Biochemist: The target is human C11orf68: EDGFTAEHLAAEAMAADMDPWLVFDARTTPATELDAWLAKYPPSQVTRYGDPGSPNSEPVGWIAVYGQGYSPNSGDVQGLQAAWEALQTSGRPITPGTLRQLAITHHVLSGKWLMHLAPGFKLDHAWAGIARAVVEGQLQVAKVSPRAKEGGRQVICVYTDDFTDRLGVLEADSAIRAAGIKCLLTYKPDVYTYLGIYRANRWHLCPTLYESRFQLGGSARGSRVLDRANNVELT

The starting minibinder is: DPEVKEELIEKLIELIRRALERARRKAEEGRVDEAKWLLIKANIIAYAYEENTGDPELYREVRRESVEIMREIAEKTGDPKAEENLKHAEERLKYIE

Folding the sequences together gives this model.
């Protein structure tokens, strides 16, 4: 449940990465088709392995929406992994600054806001709001996990292209809140994902960079964002 | 705890073999970017395997198969960058064996 649970969930996510995805790609598909697509493939009904009665007959790893401006650029991830392996055998200390510098050096700068929701209307409604924000250009790319047999919580990932661009990350948080999302959000740079670094790790690194909590009234943003590394409120 | 850890280890072994098998197929089909991403995922899975077992042998197996797939990519594309990456991977493999 502790660190082992996080590794088990990460293994499931990597398995999902290798299965087919259901994609609405705004670069090639008219926005007017989005509502029909959302109605056909609600994430609470799309099953991981194609269960009887679901809209999919084949395994689905992820359900995704690509925005008009989405241009995939993951950077030099192979170089990142090679440098990481060499660093571990060098005896030099591994710190959050080390990970940031590796990410910058290899241009592996993407990251994502994460939210976890139980299957059902709330999840499907949240996903529809996020998907619409992507197609309308307020967000660039998002994905949501399909329903597992056990019916556990599902995850929505909303990507940003540069975790070092604090303003851009905060703008994505605002766009998520504008879509009506009120649950806790956590932000994880992709560098941690590509190096297999989870919450329980031997370097005591914190892969969650920011937390966002919905806040009605008070600030104009509608959320309170905490920098986890420095324990400092940004909003 | 030992039984849950053993289940994770068995899953990691299955995932790494699946990733490598698919990477080889994608490389044979000329789908180079997809093959490269599968190799990246195989490395992530191997990191978790070694962390949980302390056994480097599967990691070395991953490296040997990765070099074979990278060689096929370099041959199919003729890309100087792919050839450079292959050469570095071959040198690293000799270091860890």
């Amino acid at each position: 449940e502790d660190g082992f649970t996080a590794e088990h969930l990460a293994a499931e996510a990597m398995a999902a990465d290798m299965d087919p995805w259901l994609v609405f790609d705004a670069r090639t598909t008219p926005a007017t088709e989005l509502d029909a697509w959302l109605a056909k493939y609600p994430p609470s009904q799309v099953t991981r392995y194609g269960d009887p009665g679901s809209p999919n007959s084949e395994p689905v790893g992820w359900i995704a929406v690509y925005g008009q401006g989405y241009s995939p650029n993951s950077g030099d991830v192979q170089g990142l992994q090679a440098a990481w392996e060499a660093l571990q055998t060098s005896g030099r200390p591994i710190t959050p600054g080390t990970l940031r510098q590796l990410a910058i050096t290899h241009h592996v700068l993407s990251g994502k806001w994460l939210m976890h929701l139980a299957p059902g209307f709330k999840l499907d409604h949240a996903w529809a709001g996020i998907a619409r924000a992507v197609v309308e250009g307020q967000l660039q790319v998002a994905k949501v996990s399909p329903r597992a047999k056990e019916g556990g919580r599902q995850v929505i990932c909303v990507y940003t292209d540069d975790f070092t661009d604090r303003l851009g990350v905060l703008e994505a948080d605002s766009a998520i809140r504008a879509a009506g999302i009120k649950c806790l959000l956590t932000y994880k740079p992709d560098v941690y994902t590509y190096l297999g670094i989870y919450r329980a790790n031997r370097w005591h690194l914190c892969p969650t960079l920011y937390e966002s909590r919905f806040q009605l009234g008070g600030s104009a943003r509608g959320s309170r964002v905490l920098d986890r590394a420095n324990n400092v409120e940004l909003t | 705890d030992p039984e849950v850890k053993e289940e994770l280890i068995e899953k990691l072994i299955e995932l790494i073999r699946r990733a490598l098998e698919r990477a080889r197929r994608k490389a044979e089909e000329g789908r180079v970017d997809e093959a490269k991403w599968l190799l990246i995922k195989a490395n992530i899975i191997a990191y978790a395997y070694e962390e949980n077992t302390g056994d480097p042998e599967l990691y070395r197996e991953v490296r040997r198969e990765s070099v074979e797939i990278m060689r096929e990519i370099a041959e199919k594309t003729g890309d100087p960058k792919a050839e450079e990456n292959l050469k570095h991977a071959e040198e690293r493999l000799k270091y860890i064996e």

Structural biologist: All structures here are computer models, and all effects on binding are predicted from them, not measured.

Biochemist: What does L8→I/K41→N/Y59→I do to the binder?

Structural biologist: It is predicted to be neutral, so the start remains the current lead. In helix 1, I8 rests against target F4 and H8, where leucine only grazed the surface. N41 loses a salt bridge to target D17, and I59 loses a hydrogen bond to target E85, without apparent net cost.

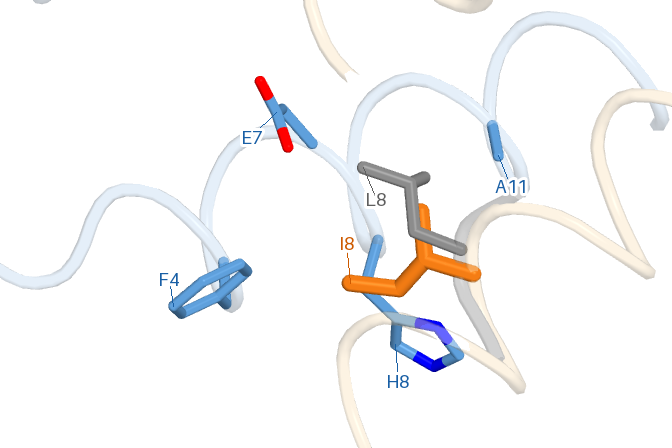
L8→I, with the old side chain gray, the new one orange, and target F4, E7, H8 and A11 blue. The close-ups each come from a single predicted structure, whose polar contacts are dashed; only those that persist from model to model count as bonds in the text.

Biochemist: And L8→N/K11→M/I44→Q?

Structural biologist: This candidate is predicted to be strongly deleterious. Binder I44, in helix 2, lay against target Y194, while L8 and K11 made little contact. Losing two hydrophobic side chains may matter, but no reliable complex emerges to show which mutation is responsible.

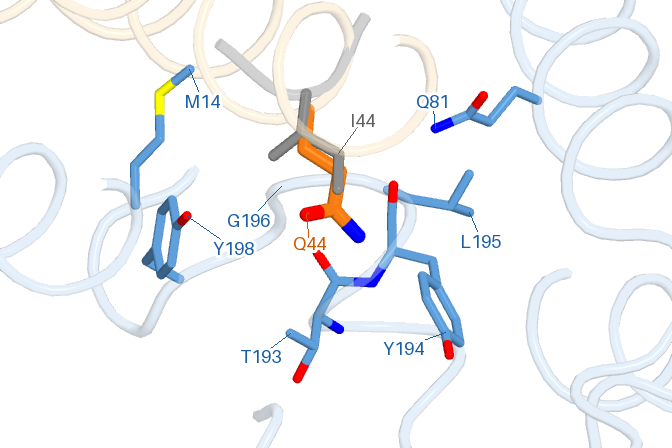
I44→Q with target M14, Q81, Y194 and neighbors.

Biochemist: What about I45→V/E51→D/Y59→L?

Structural biologist: The prediction is neutral, so the lead stays. In helix 2, V45 still meets target M14, and D51 keeps the salt bridge to target R202, so both preserve the old chemistry. L59 lets go of target E85.

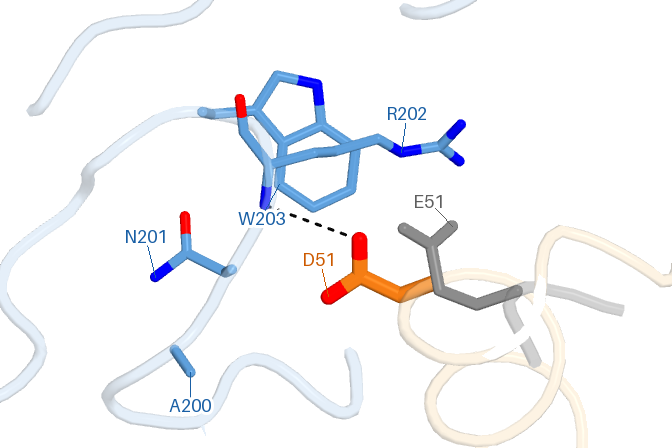
E51→D with target A200, N201, R202 and W203.

Biochemist: How does Y59→V/R63→I/H88→I fare?

Structural biologist: It is predicted to be slightly beneficial and becomes the current lead. Helix 3 positions 59 and 63 give up their hydrogen bond and salt bridge to target E85. In helix 4, I88 settles against target Q78, where histidine had no stable partner. Binder E50 also pairs with target R202. The gains may outweigh the losses, but no mutation can be credited alone.

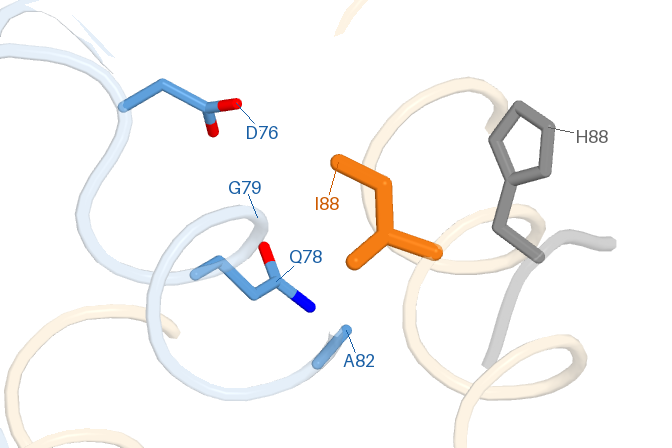
H88→I with target D76, Q78, G79 and A82, the old binder overlaid on the new pose.

Biochemist: What happens with W37→V/I44→E?

Structural biologist: The pair is predicted to be neutral and is left behind. In helix 2, valine loses the tryptophan's contacts with target S74, V77 and Y194. E44 still lies against target M14 and Y194, though near the like charge of target D17. The contacts don't readily explain this tolerance.

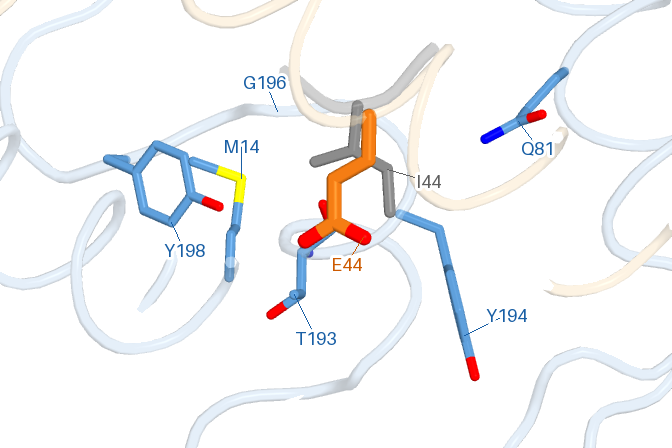
I44→E with target M14, T193, Y194 and neighbors.

Biochemist: And R22→F alone?

Structural biologist: A strongly deleterious effect is predicted. Binder R22, in helix 1, touches target M18 and hydrogen-bonds to its backbone. Phenylalanine cannot donate that bond, a plausible cause, although this candidate has no trustworthy bound structure.

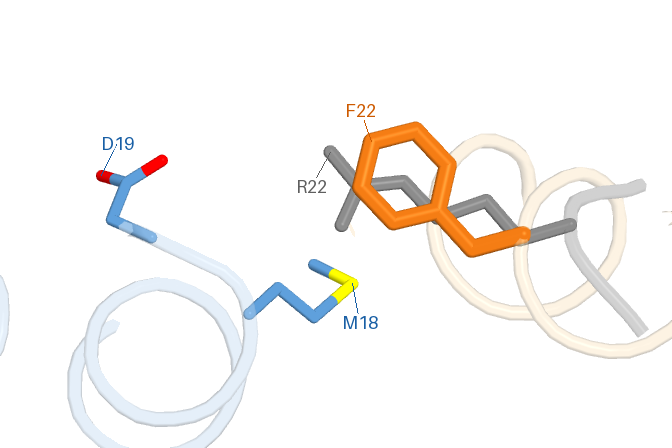
R22→F with target M18 and D19.

Biochemist: What comes of A48→S/N52→L?

Structural biologist: These helix 2 mutations are predicted to be beneficial together, and both join the current lead. Position 52 trades a hydrogen bond to target E7 for contact with target F4, whose ring suits a nonpolar leucine. S48 only brushes target G196 and Y198, and binder K41 regains its salt bridge to target D17. Either mutation could account for the gain.

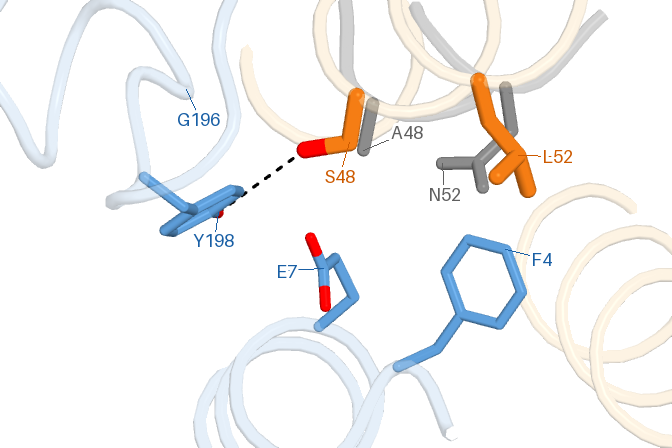
A48→S/N52→L with target F4, E7, G196 and Y198.

Biochemist: How about R22→Q?

Structural biologist: It is predicted to be deleterious. The shorter glutamine just skims target M18 and loses the backbone hydrogen bond. Taken with phenylalanine, this suggests that the position needs both reach and a hydrogen-bond donor.

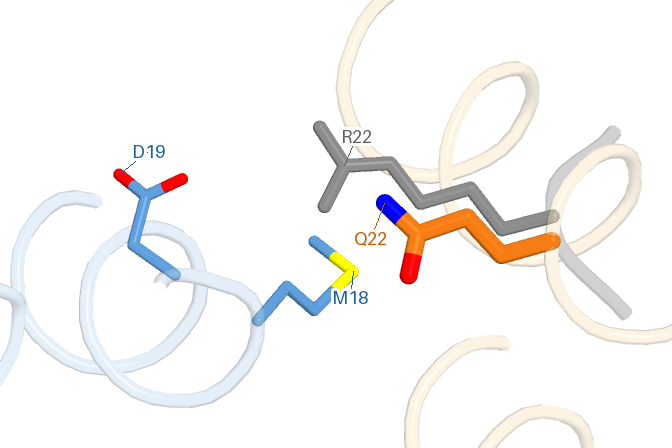
R22→Q with target M18 and D19.

Biochemist: What does R92→V do?

Structural biologist: It comes out neutral in the prediction, leaving the lead unchanged. This helix 4 position loses its salt bridge to target E85, but valine sits against target A82 and E85. The charge seems dispensable.

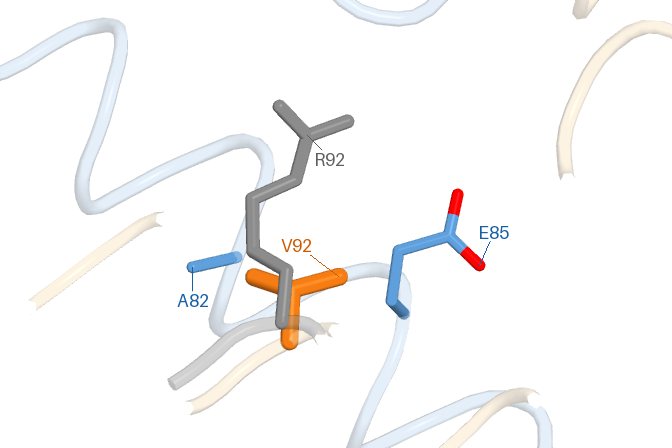
R92→V with target A82 and E85.

Biochemist: And R92→G?

Structural biologist: That too is predicted to be neutral. Without a side chain, the position loses the salt bridge and hardly reaches target A82 or E85. Elsewhere, binder M70 gains contact with target Q78.

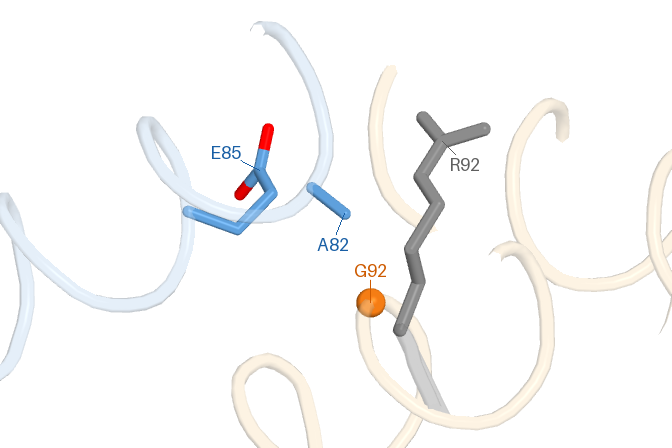
R92→G with target A82 and E85.

Biochemist: And R92→A?

Structural biologist: Alanine is predicted to be slightly beneficial and enters the current lead. It gives up the salt bridge but stays against target A82, and binder M70 meets target Q78, as with glycine. Alanine favors helices more than valine or glycine does, which may explain its small edge.

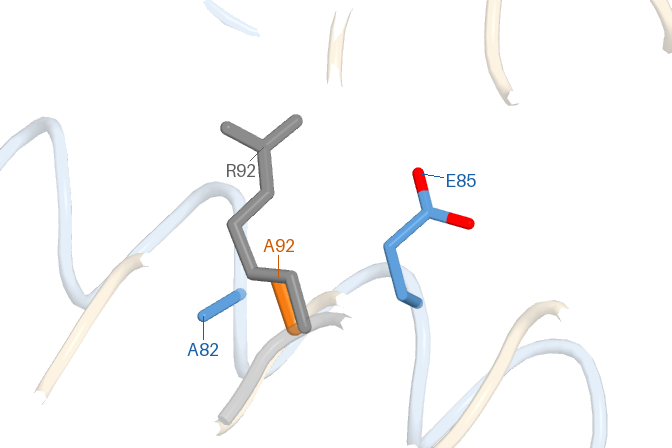
R92→A with target A82 and E85.

Biochemist: How does V4→S/R18→I/W37→L compare?

Structural biologist: The prediction is strongly deleterious. In helix 1, S4 loses faint contacts, while I18 leans on target M18. L37 no longer reaches target S74, V77 or Y194, and binder I40 and Y47 lose contacts with target Q81. The candidate with V37 tolerated losing tryptophan, so that loss alone is an incomplete explanation.

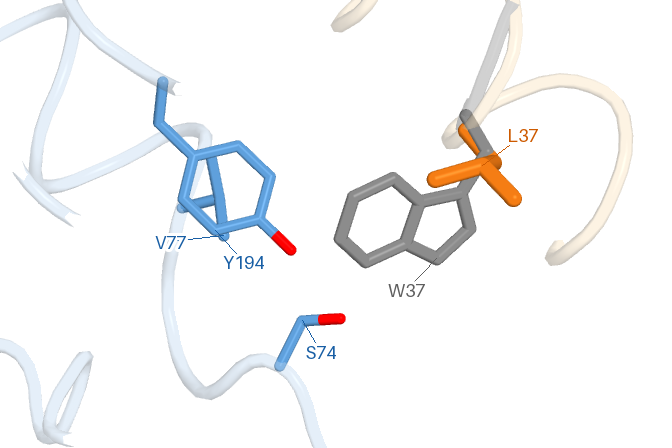
W37→L with target S74, V77 and Y194.

Biochemist: What about K5→D/E51→L?

Structural biologist: This candidate is predicted to be neutral and is not kept. Position 5, in helix 1, moves from target F4 to a hydrogen bond with target H8. L51 loses the salt bridge and hydrogen bond to target R202 but nestles against that loop, including I197 and W203, which may compensate.

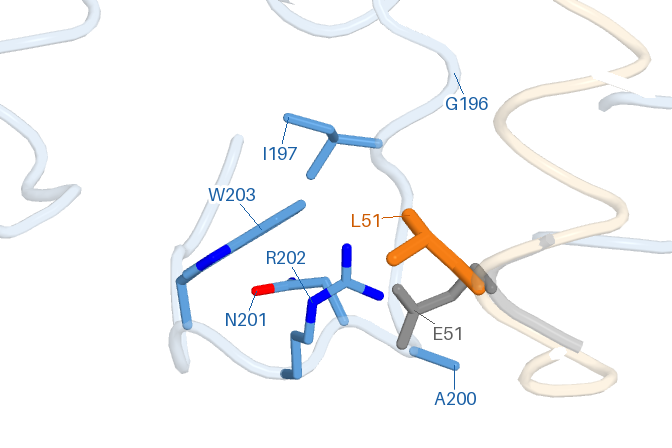
E51→L with target I197, N201, R202, W203 and neighbors.

Biochemist: And K5→I/L8→P/E50→W?

Structural biologist: Together they are predicted to be strongly deleterious. Binder positions 5 and 8 both lose target F4. In helix 2, W50 touches target Q88 and R202 but cannot keep the salt bridge to R202. Proline may also distort helix 1, though these effects cannot be separated.

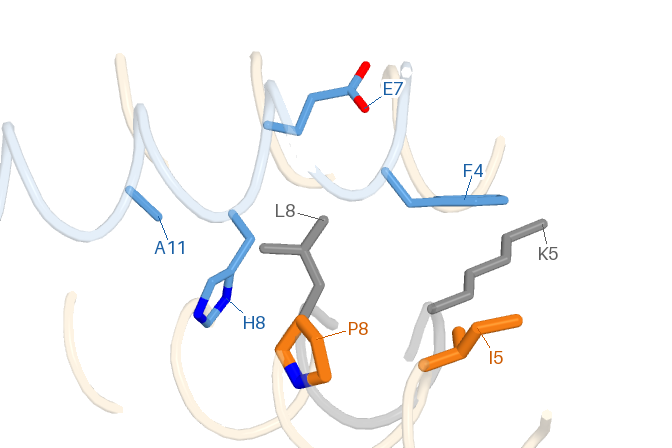
K5→I/L8→P with target F4, E7, H8 and A11.

Biochemist: Which candidate is best overall?

Structural biologist: The one carrying A48→S/N52→L/Y59→V/R63→I/H88→I/R92→A, a set predicted to be strongly beneficial relative to the start, with a confidently modelled interface.

Its sequence is: DPEVKEELIEKLIELIRRALERARRKAEEGRVDEAKWLLIKANIIAYSYEELTGDPELVREVIRESVEIMREIAEKTGDPKAEENLKIAEEALKYIE

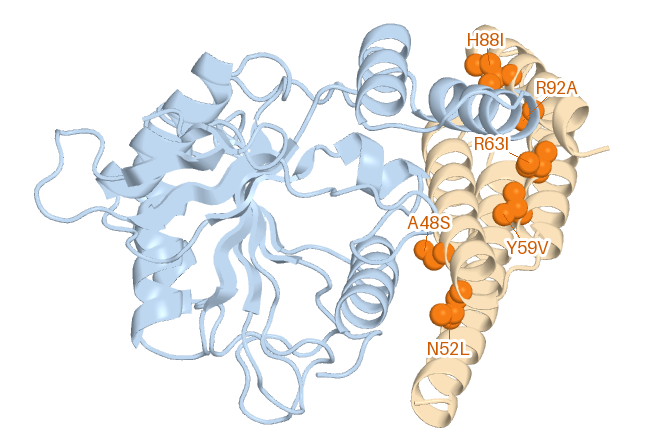
The whole final complex, with the target pale blue, the binder pale orange, and side chains that differ from the start as orange spheres.

Biochemist: So what does this target want from a binder?

Structural biologist: The predictions favor a largely hydrophobic helix 2 face. Binder W37, L38, I40, I44, I45 and Y47 cover target M14, M18, V77, W84, Y194 and L195, and L52, introduced with S48, extends that face to target F4. Polar partners surround it: binder K41 with target D17, N43 with target Q81, and E50 and E51 with target R202.

In helix 1, they favor arginine at 22, reaching the backbone of target M18. In helix 4, they slightly favor a small alanine at 92 against target A82, and nonpolar I88 against target Q78 when accompanied by V59 and I63. Positions 41, 51 and 59 look tolerant.

They disfavor phenylalanine or glutamine at 22. They also argue against asparagine or proline at 8, leucine at 37, glutamine at 44 and tryptophan at 50, although that evidence comes only from combined mutations.